Target, ribonuclease VapC: MIVDSSAMVAMLWKEPEAAPFLSAIIAAGGGLISAGNYLEASIVIDKQRDPAISAGLDNLLAELEIDIAPVTATQARLARQAYRDFGRGSGHPAKLNYGDCFAYALAVERGEPLLYKGDDFAHAGLARVVA

Starting nanobody, numbered sequentially along the chain: DVQLVESGGGVVQPGGSLRLSCVASGYTDDLVMVGWYRQAPGKEREKVAHILHFLGIKYADSAKGRFTISRDESKNTVYLQMNSLRPEDTAAYYCRAFDLGTLKSYWGQGTLVTVSS

Folding the sequences together gives this model.
Amino acid sequence: MIVDSSAMVAMLWKEPEAAPFLSAIIAAGGGLISAGNYLEASIVIDKQRDPAISAGLDNLLAELEIDIAPVTATQARLARQAYRDFGRGSGHPAKLNYGDCFAYALAVERGEPLLYKGDDFAHAGLARVVA
Amino acid sequence: DVQLVESGGGVVQPGGSLRLSCVASGYTDDLVMVGWYRQAPGKEREKVAHILHFLGIKYADSAKGRFTISRDESKNTVYLQMNSLRPEDTAAYYCRAFDLGTLKSYWGQGTLVTVSS
Repeated sequence: MIVDSSAMVAMLWKEPEAAPFLSAIIAAGGGLISAGNYLEASIVIDKQRDPAISAGLDNLLAELEIDIAPVTATQARLARQAYRDFGRGSGHPAKLNYGDCFAYALAVERGEPLLYKGDDFAHAGLARVVA
Repeated sequence: DVQLVESGGGVVQPGGSLRLSCVASGYTDDLVMVGWYRQAPGKEREKVAHILHFLGIKYADSAKGRFTISRDESKNTVYLQMNSLRPEDTAAYYCRAFDLGTLKSYWGQGTLVTVSS
């Protein structure tokens, strides 16, 4: 499965979605996060200026066996098309932002379902991890 | 910090049973992921079973149908019931916990299981 930054942050901050997300990742035996989404999540977490929380991102990735996938030129082309089709100003209800495009591109390139919080990728034509 | 103490290891004959216990203390959050791992001599440590507090359980293929992981919240204890033991189950068994409150993992000292005739 592919893990979006929204799901990662939800688990780190123990939001109501954290328990079902953790359970789904454990049942799958791990997953992938785009390097773009890793950085996005790390910026959010590191704003707390708490070394324990900052180390906690990497500790949680290791515990869940989530690998950081590199962003490739192929993925960048997929992400560019995703933003043209689903981004702000496209007229599409999905309204993907910059960070969403990394998760989208990785999920499409891998042919794997995406784990995310809320409706960020609703209507974008991706398979969703049932949690 | 979380402290984990394993017990229940020993020597049994093939087909026998053992129940391992992992007593935890010092955790800071109700949402703790707990698992059992094993390491046979000359091999890498491998997962056996995991339990998320009140949620999903996952077993390794080698453990399915023979081992059962369970938790007793009143004693802060996670158990591994091992049935139909085989010589290839011989290993040091370790408890591991990840405390979502500290965002850290913790290991026990291990307990030795030997399956031999």

All structures and binding effects described here are computed predictions, not measurements.

## Variant 1

Problem: What do the binder replacements L31S in CDR1 and L103I in CDR3 do?

Solution: They are predicted to diminish binding. Leu31 lay against target Leu22, while Leu103 met target Leu12 and Gly56 and made a backbone hydrogen bond to Asn59. The variant cannot be placed reliably, so lost hydrophobic contact is only a possible cause. The starting design remains the parent, the best design so far.

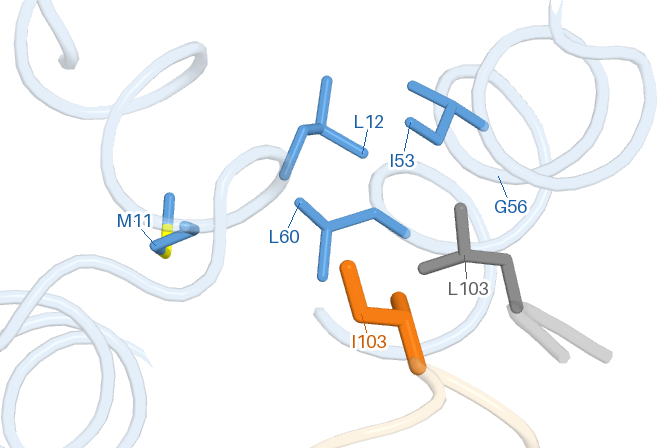
L103I near target Leu12, Gly56 and Leu60, with the old side chain gray, the new orange and target residues blue. In every panel, a dashed line is a polar contact in that particular model; the discussion ignores those that don't recur across predictions.

## Variant 2

Problem: How do F98Y, L100M and G101D in CDR3 fare?

Solution: Predicted affinity hardly changes, and the parent stays. The binder shifts, moving its ring at 98 from target Asn59, Leu60 and Glu63 to Leu22, Ile26 and Leu64. Met100 adds target Ala19 and Leu22, and Asp101 pairs with target Lys14. Losing the salt bridges from binder Lys47 and Arg96 to target Glu65 and Glu63 may offset these gains.

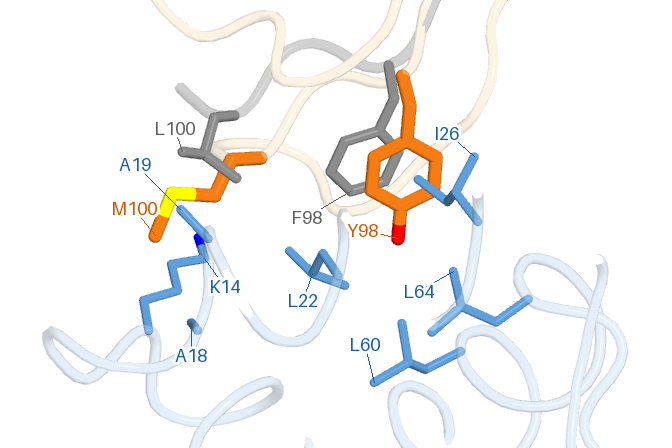
F98Y and L100M near target Lys14, Leu22 and Ile26, with the parent overlaid on the new pose.

## Variant 3

Problem: What if F98Y comes with M33I in CDR1 and F54G in CDR2?

Solution: Expected affinity is about the same, so none is kept. Ile33 preserves the contact with target Ile26, and Tyr98 those with target Asn59, Leu60 and Glu63. Binder Phe54 had no stable contact to lose.

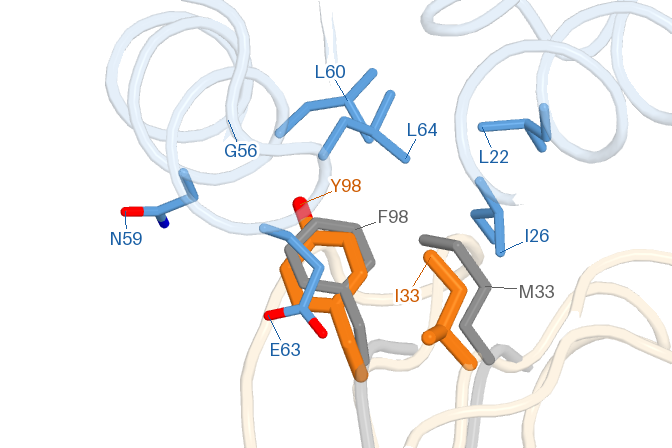
F98Y and M33I beside target Ile26, Asn59, Leu60 and Glu63.

## Variant 4

Problem: What follows from L100Y and K104R in CDR3?

Solution: The pair is predicted to boost binding and is carried forward. Like leucine, Tyr100 rests against target Lys14, but it adds a hydrogen bond to the backbone of target Met11, plausibly the source of the gain. Arg104 only grazes target Asn59, as lysine did. The pose shifts, and binder Leu103 leaves target Leu12.

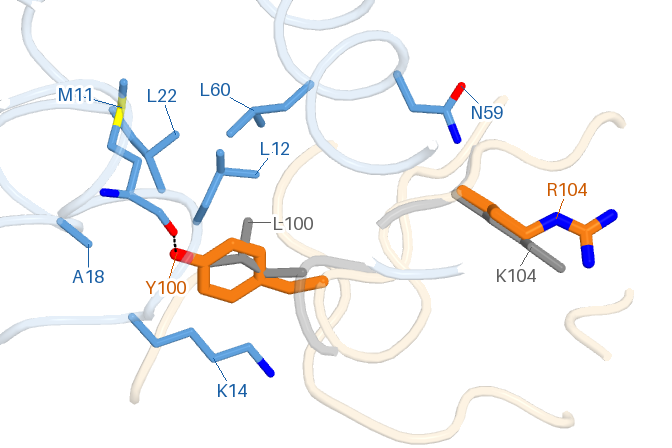
L100Y and K104R with target Met11, Lys14 and Asn59.

## Variant 5

Problem: How does this parent respond to Y59P in CDR2 and Y100D?

Solution: A large reduction in affinity is expected, with no dependable pose. Aspartate lacks the ring that met target Lys14 and is probably too short to reach Met11. Binder Tyr59 only brushed target Ser23, but proline could distort the backbone there.

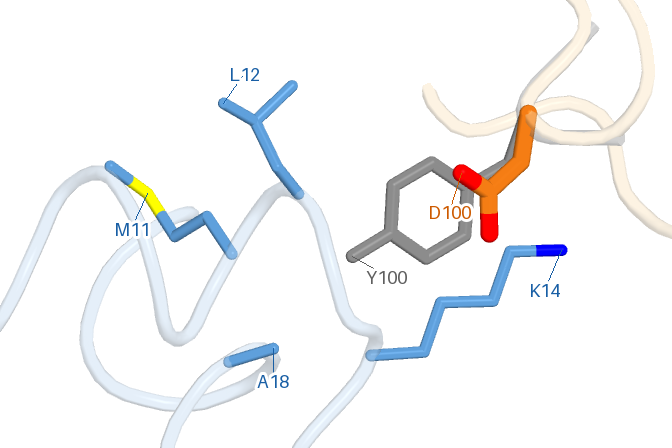
Y100D overlaid on the parent's pose, near target Met11 and Lys14.

## Variant 6

Problem: What about V32I in CDR1 with R96N in CDR3?

Solution: Together they are expected to reduce affinity, and the pose is uncertain. Val32 had no lasting contact, whereas Arg96 formed a salt bridge with target Glu63. Short, neutral asparagine cannot replace that charge, making it the likelier cause.

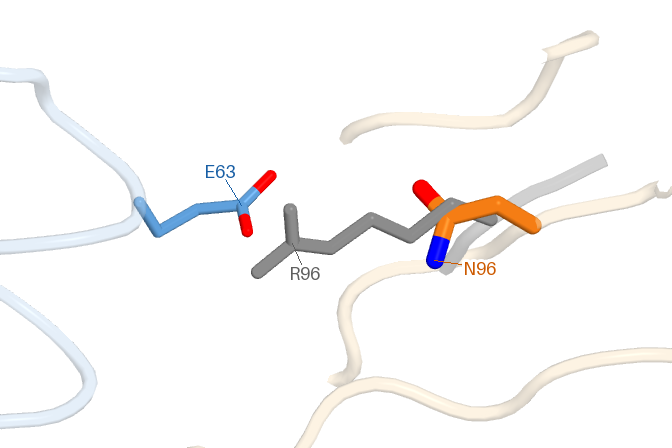
R96N beside target Glu63.

## Variant 7

Problem: What happens when V32I accompanies D29F in CDR1 and L55V in CDR2?

Solution: This set is expected to enhance affinity and becomes the parent. Unlike the leucine before it, Val55 settles against target Ile26 and Ala27, and binder Phe54 gains target Ser23. This packing along the helix may outweigh the lost salt bridge between binder Asp29 and target Lys14. Neither Phe29 nor Ile32 makes steady contact here.

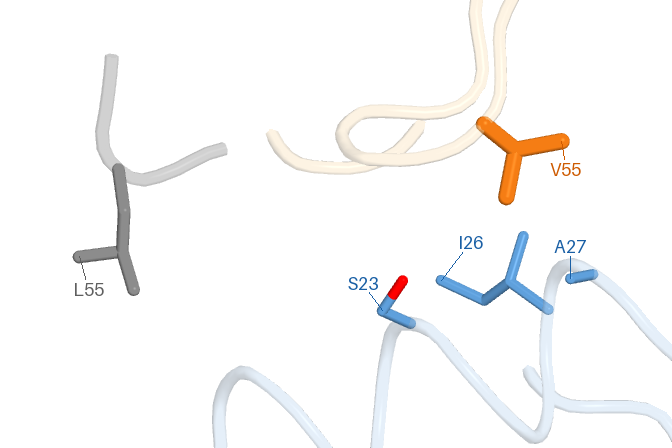
L55V near target Ser23, Ile26 and Ala27, with the previous parent overlaid on the new pose.

## Variant 8

Problem: What is the effect of G101A and S105P in CDR3?

Solution: They are predicted to boost binding, and both are kept. The contacts do not explain it: binder position 101 still just brushes target Lys14, and 105 still has no steady partner. Both replacements restrict backbone motion, so they might stiffen the loop.

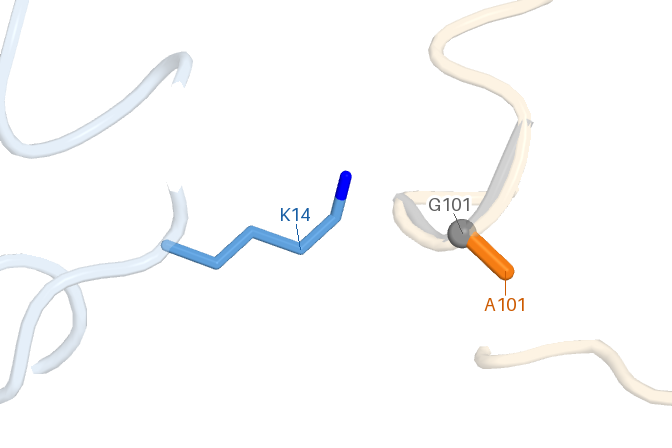
G101A beside target Lys14.

## Variant 9

Problem: How does M33I fare with I57T in CDR2?

Solution: Predicted binding is essentially unchanged, so the parent stands. Met33 touched target Ile26 and Glu63, and Ile33 retains only Glu63. Neither side chain at binder position 57 engages the target consistently.

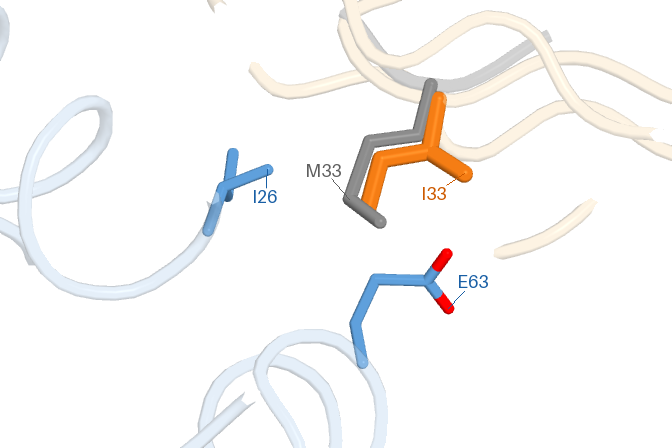
M33I with target Ile26 and Glu63.

## Variant 10

Problem: And if M33I is paired with F54G?

Solution: This combination is predicted to diminish binding. Ile33 holds target Ile26 and Glu63, and binder Tyr100 gains packing against target Met11, but Gly54 gives up the ring's contacts with target Ala19, Leu22 and Ser23. That probably explains the contrast with variant 3, whose parent had not yet engaged Phe54.

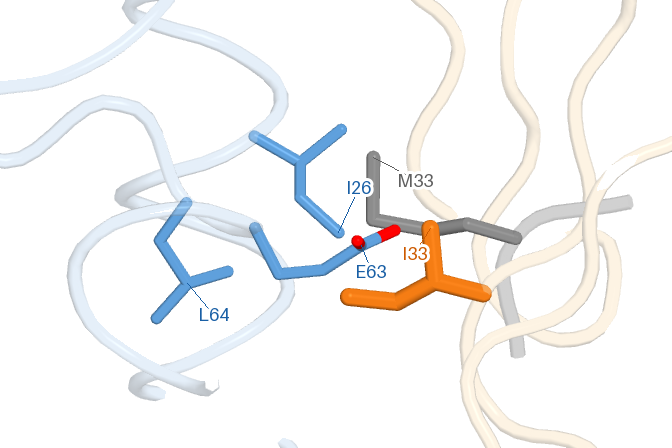
M33I near target Ile26, Glu63 and Leu64.

## Variant 11

Problem: What do L52A and I57T do in CDR2?

Solution: They are expected to enhance affinity and pass into the parent. The contacts offer no clear reason. Ala52 only skims target Ile26, which leucine pressed against, Thr57 finds no steady partner, and the salt bridge from framework Lys47 to target Glu65 disappears.

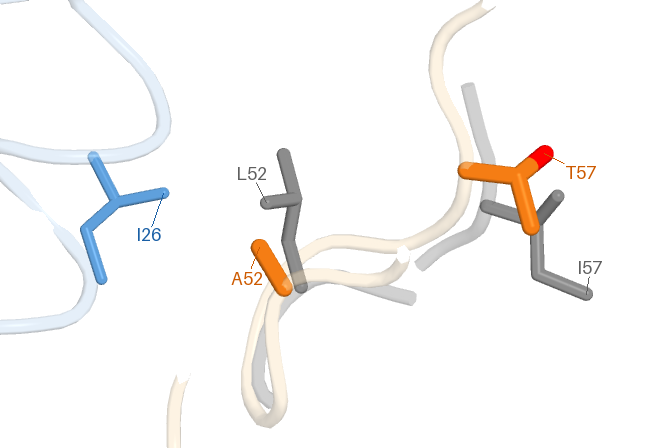
L52A and I57T with target Ile26.

## Variant 12

Problem: What results from F98Y with P105V?

Solution: The pair is predicted to diminish binding sharply. Tyr98 keeps phenylalanine's contacts, position 105 trades a faint touch on target Asn59 for one on Glu63, and binder Phe54 loses target Ala19. Since earlier variants tolerated F98Y, suspicion falls on losing proline's rigidity, though neither replacement is isolated.

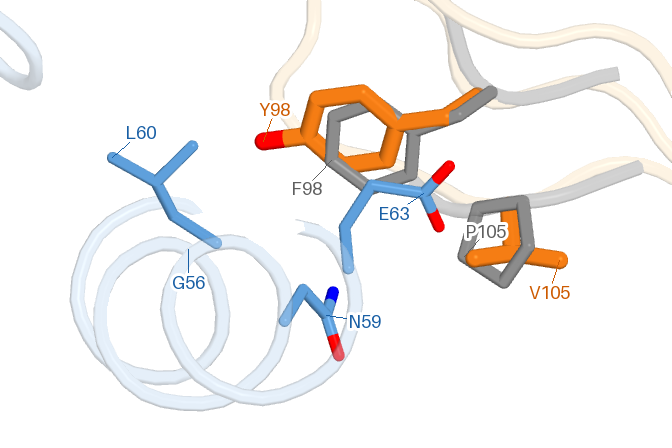
F98Y and P105V near target Asn59, Leu60 and Glu63.

## Variant 13

Problem: How do the neighbouring replacements R104Q and P105I fare?

Solution: Affinity is expected to be greatly reduced. Position 104 remains marginal to the interface, Ile105 contacts target Asn59 more fully than proline did, and binder Lys47 regains target Glu65. However, binder Phe54 loses target Ala19 and Ser23. As in variant 12, removing Pro105 may alter how the binder sits.

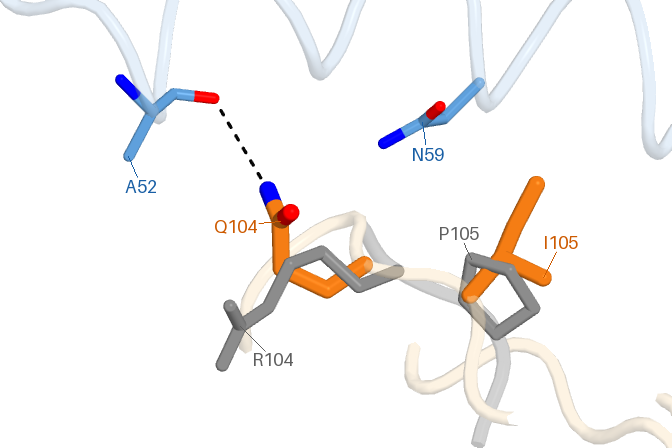
R104Q and P105I beside target Ala52 and Asn59.

## Variant 14

Problem: What happens with F54I, F98L and L103P?

Solution: They are predicted to diminish binding severely, and no reliable pose emerges. The binder loses one ring from target Ala19, Leu22 and Ser23 and another from Asn59, Leu60 and Glu63. Proline, lacking an amide hydrogen, could also disrupt the backbone bond from position 103 to target Asn59. Any of these may contribute.

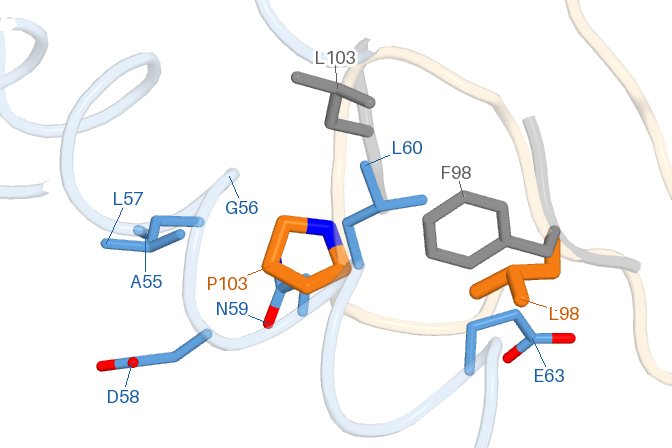
L103P and F98L overlaid on the parent's pose, near target Gly56, Asn59, Leu60 and Glu63.

## Variant 15

Problem: What if F98L comes with M33F and R96Q?

Solution: The trio is expected to reduce affinity steeply, leaving the pose unresolved. All three original residues contacted target Glu63. Glutamine removes the complementary charge, while a rigid ring at 33 and a smaller side chain at 98 may spoil the surrounding fit.

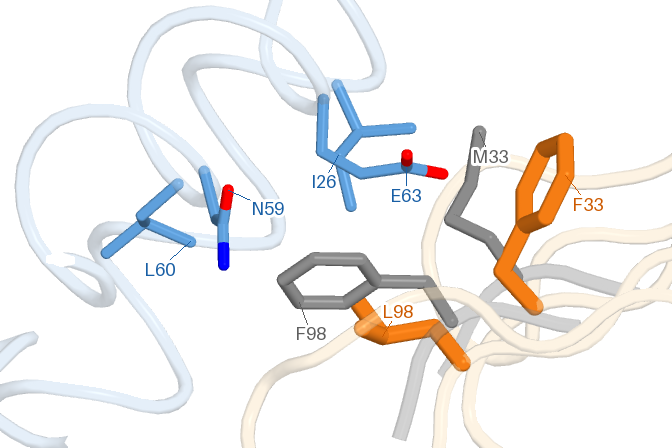
F98L and M33F overlaid on the parent's pose, near target Ile26, Leu60 and Glu63.

## Variant 16

Problem: How does the parent respond to I32W and F98Q?

Solution: Greatly diminished binding is predicted, without a trustworthy pose. Tryptophan may be too bulky where Ile32 now meets target Leu22, and polar glutamine probably covers target Leu60 less well than phenylalanine.

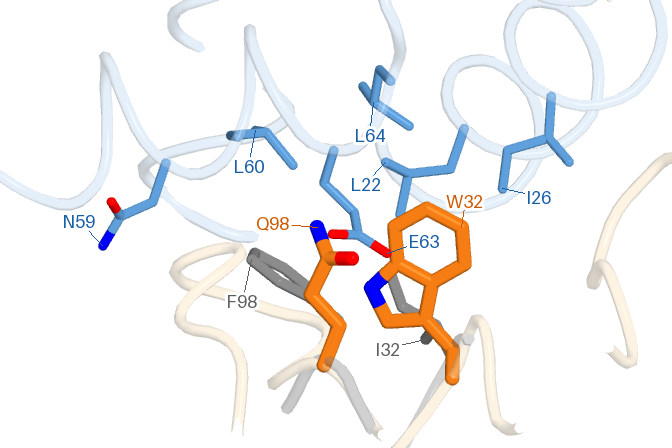
I32W and F98Q overlaid on the parent's pose, near target Leu22, Leu60 and Glu63.

## Variant 17

Problem: What comes of I32V with Y100W?

Solution: These replacements are expected to reduce affinity. Trp100 retains tyrosine's contacts and adds target Ala18, Ala19 and a backbone hydrogen bond to Lys14, but the shorter Val32 loses target Leu22. That loss, or the cost of fitting a larger ring, may outweigh the additions.

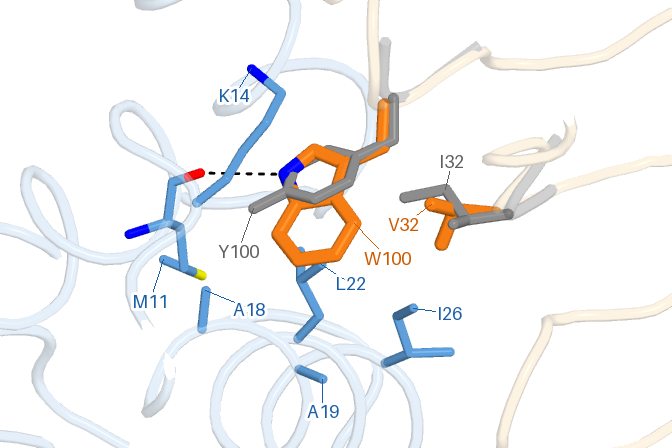
Y100W and I32V near target Met11, Lys14, Ala18, Ala19 and Leu22.

## What the predictions favor

The best design is variant 11, carrying D29F, V32I, L52A, L55V, I57T, L100Y, G101A, K104R and S105P. It is predicted to bind far better than the start, with moderate confidence in its modelled interface.

Its sequence: DVQLVESGGGVVQPGGSLRLSCVASGYTFDLIMVGWYRQAPGKEREKVAHIAHFVGTKYADSAKGRFTISRDESKNTVYLQMNSLRPEDTAAYYCRAFDYATLRPYWGQGTLVTVSS

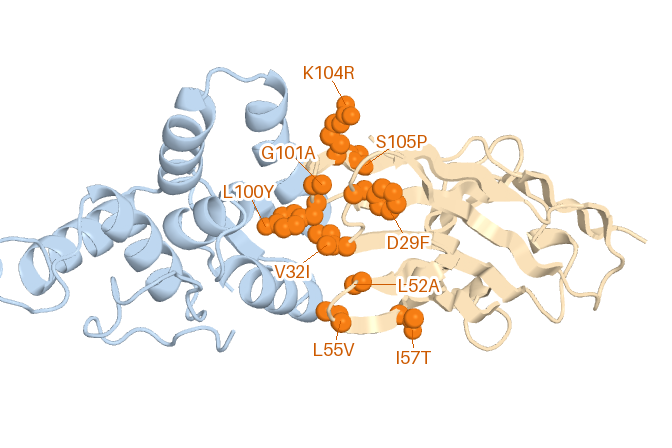
The final complex, with the target pale blue, the binder pale orange and side chains that differ from the start as orange spheres.

The predictions favor hydrophobic coverage of two helical stretches of the target. Binder Ile32, Met33, Val55 and aromatic Phe54 cover the face from target Ala19 to Ala27. Leu103 and an aromatic ring at 98 cover target Gly56 to Glu63. Polar links complete the interface: positively charged Arg96 pairs with target Glu63, Tyr100 bonds to the backbone of target Met11, and Leu103 makes a backbone bond to target Asn59.

They also favor keeping binder Pro105, despite its slight contact. Although every replacement is tested in combination, the pattern argues against removing the engaged rings at 54, 98 and 100, neutralizing 96, or replacing Leu103, and against assuming that extra contacts alone raise predicted affinity.